# Tuning a nanobody against a Paludibacter DUF5689 protein

The surface this nanobody covered was a patch of β-strands and adjoining loops on a DUF5689 domain-containing protein from Paludibacter. It offered acidic side chains, exposed tyrosines, small nonpolar groups and an arginine.

Target sequence: MKQKFVMGLMLLSVLLLSSCQKDTWRQGTLDYKFTPTTSRTGYFEERQVAYPEDISITGYANQINDFSFLGSVVEVTGDLVAGDVIRGLVIDIDGLEPYTFSNIPVYKNGEVITIADSRNNVAFYNFMMNAFNHMRNTGKQDIIVSAYLQDRYGYAVPGARVEVNIYNDLDVNVND

Starting nanobody sequence: EVQLVESGGGLVQAGGSLRLSCVASGISDPTPYRAWYRQPPGNERDWVATIIGDRIKYADSVKGRFTVSRDNAKNTLYLQMNSLEPEDTATYYCWDAEYLIWGQGTLVTVSS

Every structure and binding outcome here came from computation, and none was measured. Residues are numbered sequentially along each chain, not by an antibody scheme.

At the start, the binder's CDR1 loop laid P32 against target Y148, and Y33 against target V90, P98 and T100. In CDR2, T50 and I52 met target P98, while R55 and K57 paired with target D92. CDR3 reached target T100 through A97 and target R87 through E98, and framework residues Y37 and W47 touched target E97.

## Trial 1: T50F+K57V

Binder T50 rested on target P98, while K57 formed a salt bridge with target D92 and hydrogen-bonded to the backbone of I93 and L96. In silico, T50F+K57V was predicted to lower affinity sharply, so the starting design remained the running best.

The variant could not be placed reliably. Valine can supply none of lysine's polar contacts, a plausible cause, although the phenylalanine's effect could not be separated.

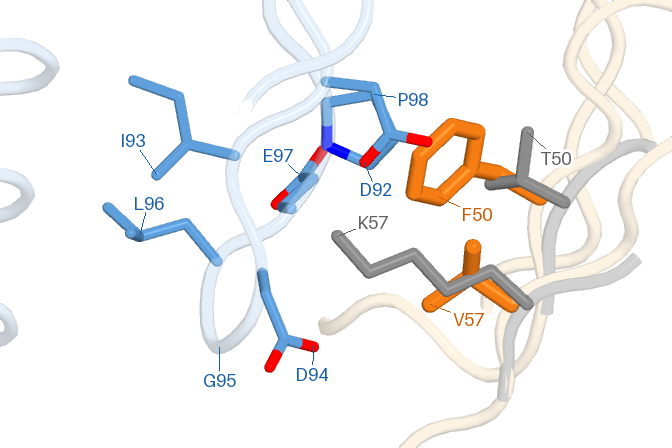
K57V and T50F laid onto the earlier pose near target D92 and P98, with old side chains gray, new ones orange and target residues blue. In every panel, a dashed line is a polar contact in that particular model; the discussion ignores those that don't recur across predictions.

## Trial 2: T50Y+L100Q

Binder T50 touched target P98, and L100 in CDR3 only grazed target S102. Between T50Y+L100Q and the running best, the predicted binding advantage went to the variant, and both replacements were carried forward.

Y50 still lay against target P98, and Q100 hydrogen-bonded to target S102. Aromatic rings suit proline, and an amide suits a serine hydroxyl, so either could have helped. The gain came despite binder D46 now lying near the similarly charged target E97.

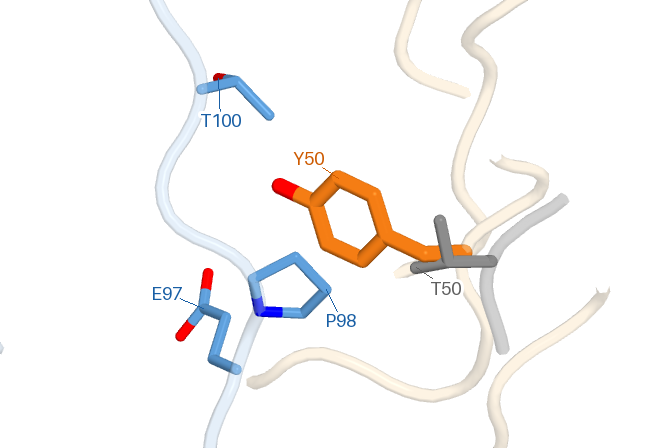
T50Y beside target E97, P98 and T100.

## Trial 3: Y33K+Y50W

Binder Y33 now covered target G88, V90 and Y148 and hydrogen-bonded to the G88 backbone, while Y50 met target P98. The modelled interface after Y33K+Y50W was plausibly about as stable as before, and neither replacement was kept.

K33 hydrogen-bonded to target G88 and S146, and W50 spanned target P98 and T100. These additions may have offset packing lost at target Y148 and by binder W47, I52 and K57.

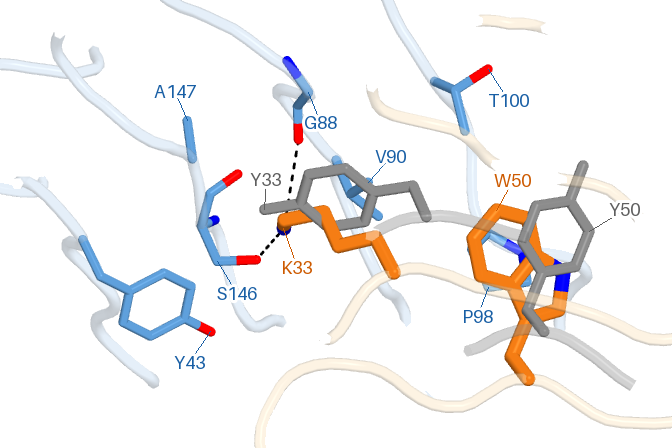
Y33K and Y50W among target G88, V90, P98, T100 and S146.

## Trial 4: Y50T+E98L

Binder Y50 sat against target P98, and E98 formed a salt bridge with target R87. Y50T+E98L was expected to weaken the complex greatly, and the running best stood.

No dependable binding arrangement emerged. Losing a ring and a charge pair together may have been too costly, but threonine had served in the starting design, and the contacts left the size of the drop unexplained.

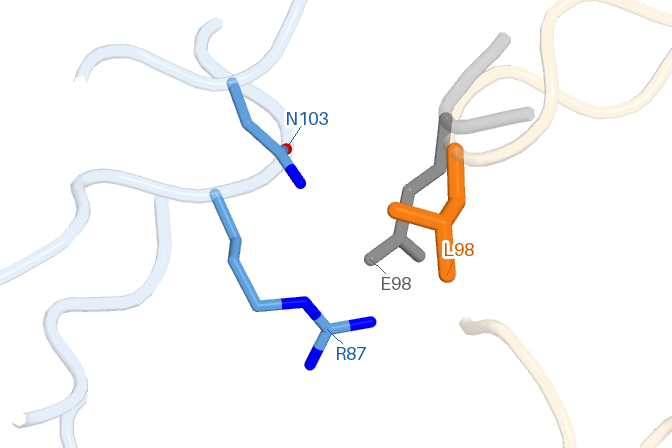
E98L laid onto the earlier pose near target R87 and N103.

## Trial 5: P32L+K57R

Binder P32 leaned on target Y148, while K57 engaged target D92, P98 and the backbone of I93 and L96. With P32L+K57R, predicted binding went far down, and the pair was discarded.

The binder's position became uncertain. Arginine keeps the charge, but its broad tip may not fit where lysine's compact one did. Removing proline could also have loosened CDR1.

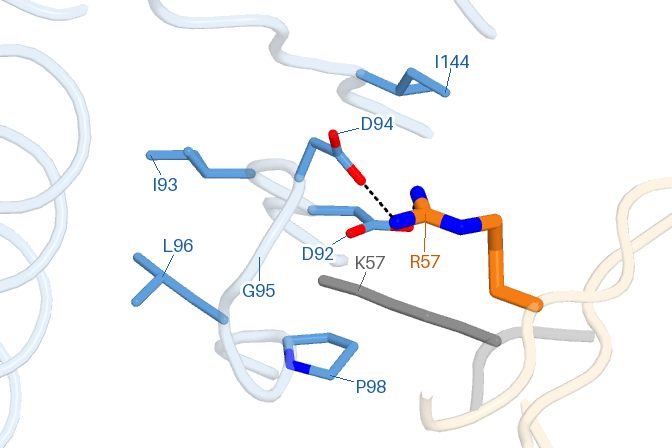
K57R near target D92, I93, L96 and P98.

## Trial 6: A97V+E98I

In the binder's CDR3, A97 touched target T100 and E98 paired with target R87. Of the running best and the A97V+E98I variant, the better predicted binder was the variant, which became the running best.

V97 retained the contact with target T100, and I98 lay against target R87. The salt bridge was therefore dispensable in this setting. Arginine has a hydrocarbon stem and threonine a methyl group, so added nonpolar packing at either could explain the gain.

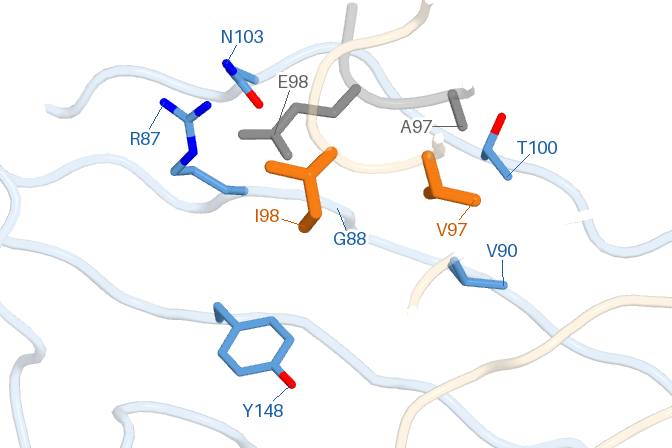
A97V and E98I near target R87, G88, T100 and Y148.

## Trial 7: Y50R+K57R

Binder Y50 covered target P98 and T100, while K57 held target D92 and the nearby backbone. In silico, Y50R+K57R was predicted to lower affinity steeply, leaving the running best unchanged.

Both arginines formed salt bridges with target D92, and R57 also reached target D94 and D142. However, the binder shifted, bringing its R55 and R57 near the positive target R47 and breaking the hydrogen bond from its Y37 to target E97. The new salt bridges apparently could not repay those costs.

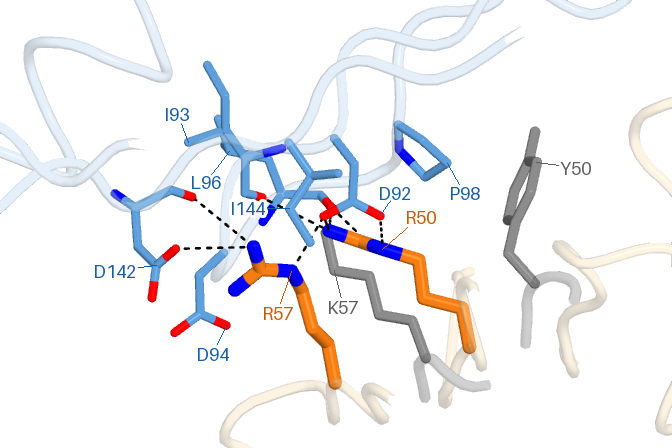
Y50R and K57R near target D92, D94, P98 and D142.

## Trial 8: R55Y+Y99P

Binder R55 formed salt bridges with target E45 and D92 and touched I144, while Y99 in CDR3 only brushed target R87. Against R55Y+Y99P, the running best held a large advantage in predicted binding and was retained.

The binder moved, with Y55 resting on target R47 and I144 and P99 making no lasting contact. Losing the charge pairs probably hurt, though proline may also have distorted CDR3.

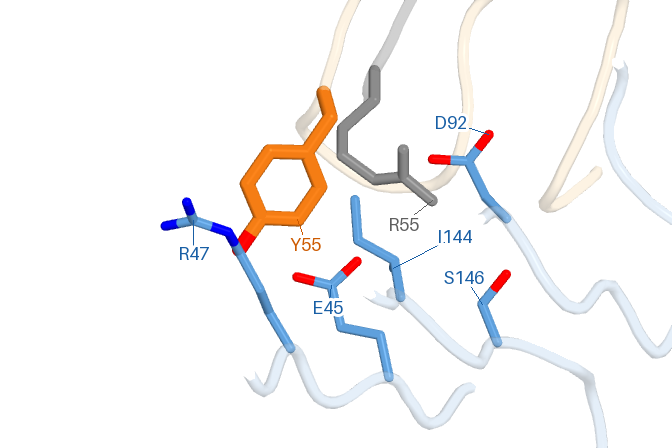
R55Y among target E45, R47, D92 and I144.

## Trial 9: I56T+Q100L

Binder I56 in CDR2 had no consistent target contact, whereas Q100 hydrogen-bonded to the backbone of target F101 and touched S102. The modelled interface after I56T+Q100L was plausibly far less stable, and the pair was dropped.

T56 likewise found no partner, and L100 merely skimmed target F101, S102 and N103. Leucine's side chain cannot hydrogen-bond, which may account for part of the loss. Binder W47 and I52 also lost some packing, so an indirect effect through CDR2 remained possible.

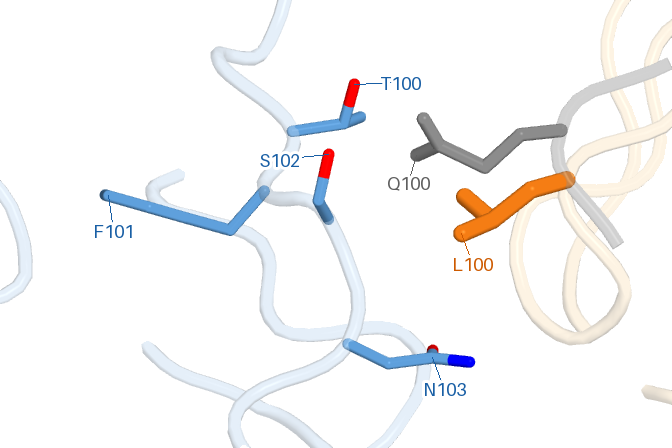
Q100L beside target F101, S102 and N103.

## Trial 10: I52N+R55N

Binder I52 lay against target D92 and P98, and R55 bridged target E45 and D92. I52N+R55N was expected to weaken the complex severely and was not adopted.

The variant had no trustworthy placement. Asparagine offers neither isoleucine's nonpolar surface nor arginine's reach and charge, so either replacement could have undermined CDR2's contacts.

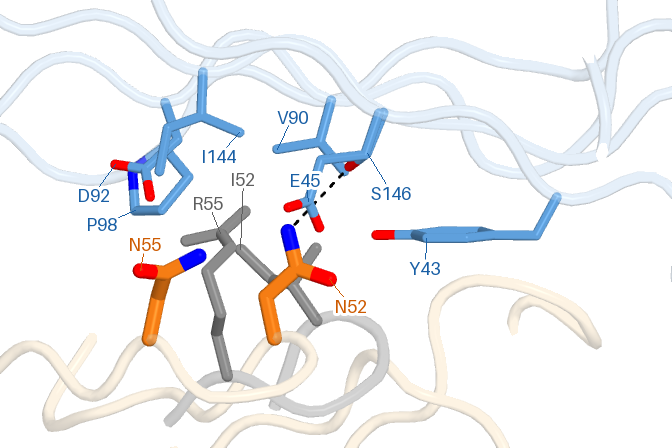
I52N and R55N near target E45, D92, P98 and I144.

## Trial 11: Y33F+G53Y

Binder Y33 covered target G88, V90 and Y148, with hydrogen bonds to S146 and the G88 backbone. Binder G53, in CDR2, scarcely reached target Y43. With Y33F+G53Y, predicted binding went up, and both replacements joined the running best.

F33 gave up the hydrogen bonds but kept the packing, and both new rings met target Y43. Binder V97 also gained contact with target G88. A larger aromatic cluster plausibly outweighed the lost bonds, though neither replacement was tested alone.

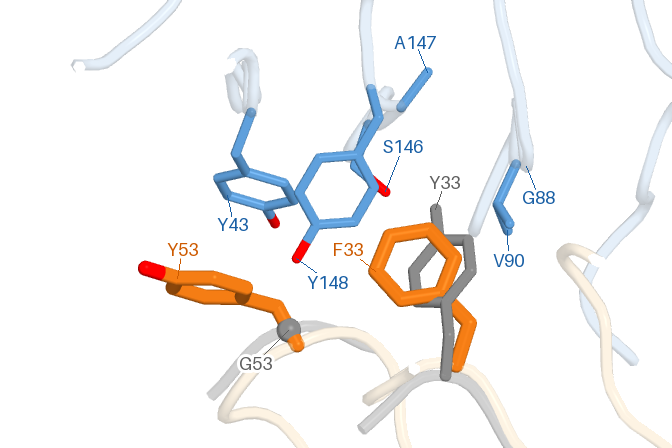
Y33F and G53Y among target Y43, G88, V90 and Y148.

## Trial 12: F33T+I52T

Binder F33 touched target Y43, G88, V90 and Y148, and I52 met target D92 and P98. Of the running best and the F33T+I52T variant, the better predicted binder by far was the running best, which stayed.

No reliable complex was obtained. Threonine is smaller and more polar than either original residue, so the pair probably left gaps in the interface.

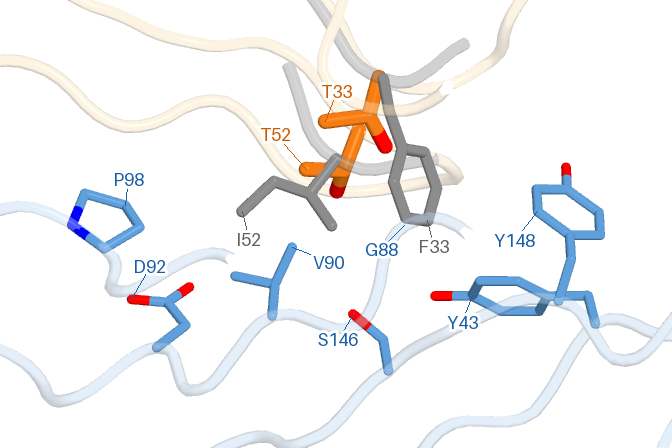
F33T and I52T laid onto the earlier pose near target Y43, V90, D92 and P98.

## Trial 13: Y53R+R55I

Binder Y53 rested on target Y43, and R55 paired with target E45 and D92. In silico, Y53R+R55I was predicted to lower affinity greatly, and neither replacement was carried forward.

The variant's orientation was unresolved. An arginine two positions away apparently could not stand in for R55, and losing the tyrosine ring may have added to the cost.

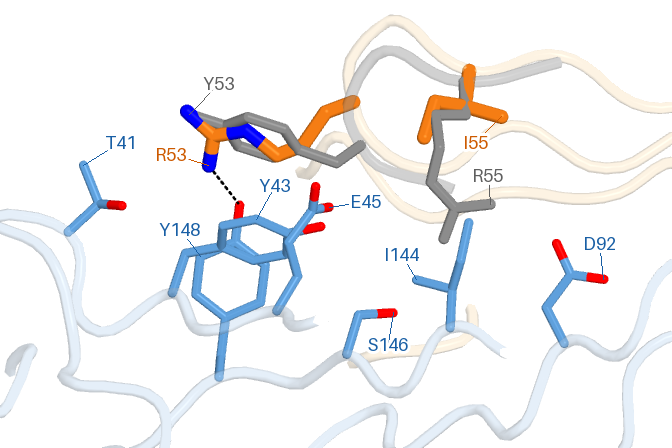
Y53R and R55I near target Y43, E45, D92 and I144.

## Trial 14: R55G+I98F

Binder R55 engaged target E45, D92 and I144, while I98 lay against target R87 and Y148. Between R55G+I98F and the running best, predicted binding strongly favored the running best, which was kept.

G55 made no persistent contact, whereas F98 retained isoleucine's partners. Binder F33, Y37 and I52 each lost some packing. The missing arginine seemed the likelier cause, without ruling out the larger ring.

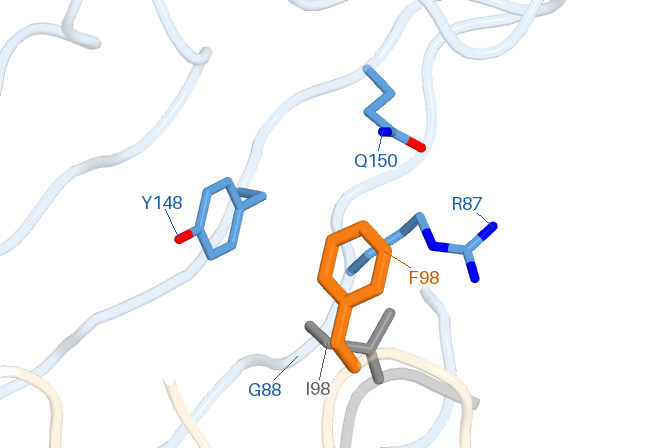
I98F beside target R87, G88 and Y148.

## Trial 15: I98W+Q100H

Binder I98 touched target R87 and Y148, and Q100 hydrogen-bonded to target S102 and the F101 backbone. The modelled interface after I98W+Q100H was plausibly less stable, so the running best remained.

W98 added contact with target G88, but H100 only grazed the target loop, and binder F33, Y50 and V97 lost some packing. Histidine may have lacked glutamine's flexible reach, or tryptophan's bulk may have displaced its neighbors.

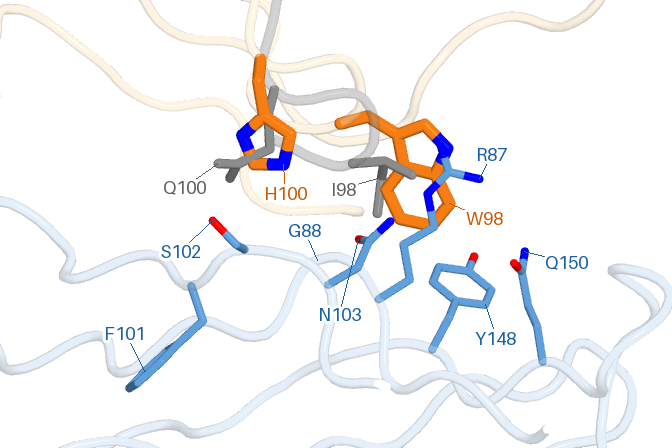
I98W and Q100H near target R87, F101, S102 and Y148.

## Trial 16: Y50R+I98Y

Binder Y50 covered target P98 and T100, and I98 met target R87 and Y148. Y50R+I98Y was expected to weaken the complex greatly and was set aside.

The variant could not be positioned with confidence. Arginine may have been a poor substitute for a ring against proline, and tyrosine may have crowded CDR3, but there were no dependable contacts to test either idea.

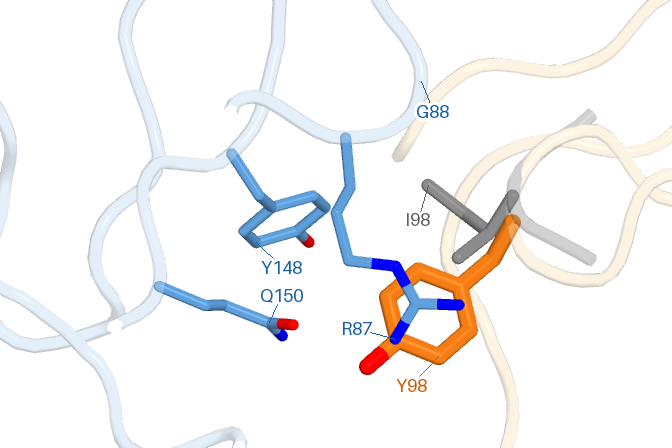
I98Y laid onto the earlier pose near target R87, G88 and Y148.

## The final design

The overall best came from trial 11 and carried Y33F+T50Y+G53Y+A97V+E98I+L100Q. It was predicted to bind far better than the starting design, with a confidently modelled interface.

Final sequence: EVQLVESGGGLVQAGGSLRLSCVASGISDPTPFRAWYRQPPGNERDWVAYIIYDRIKYADSVKGRFTVSRDNAKNTLYLQMNSLEPEDTATYYCWDVIYQIWGQGTLVTVSS

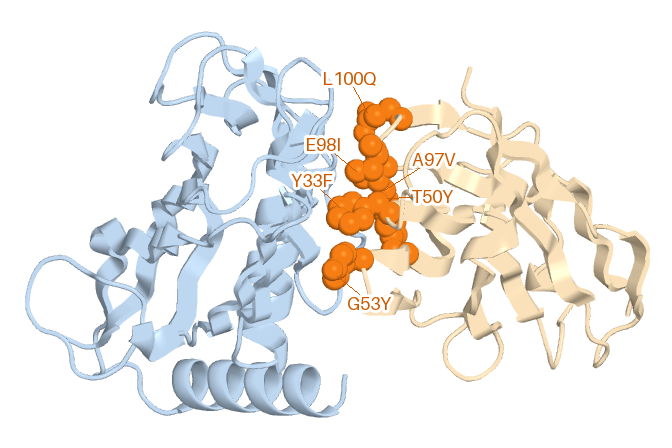
The whole final complex, with the target pale blue, the binder pale orange and side chains that differ from the start as orange spheres.

## What this target wants from a binder

The predictions favored precisely placed positive charge in CDR2: R55 facing target E45 and D92, and K57 facing target D92 and the backbone of I93 and L96. Every variant that replaced either fared far worse, even when lysine became arginine.

Beside those charges, they favored aromatic and nonpolar packing. Binder F33 and Y53 gathered around target Y43, while binder W47, Y50 and I52 surrounded target P98, and framework Y37 hydrogen-bonded to target E97. In CDR3, the preference was for branched V97 and I98 against target T100 and R87, with the amide of Q100 reaching target F101 and S102.

The predictions argued against arginine at binder position 50, small polar residues at 52, aromatic rings at 98 and giving up glutamine at 100. Because replacements always came in pairs, each of these preferences remains an inference from combined changes.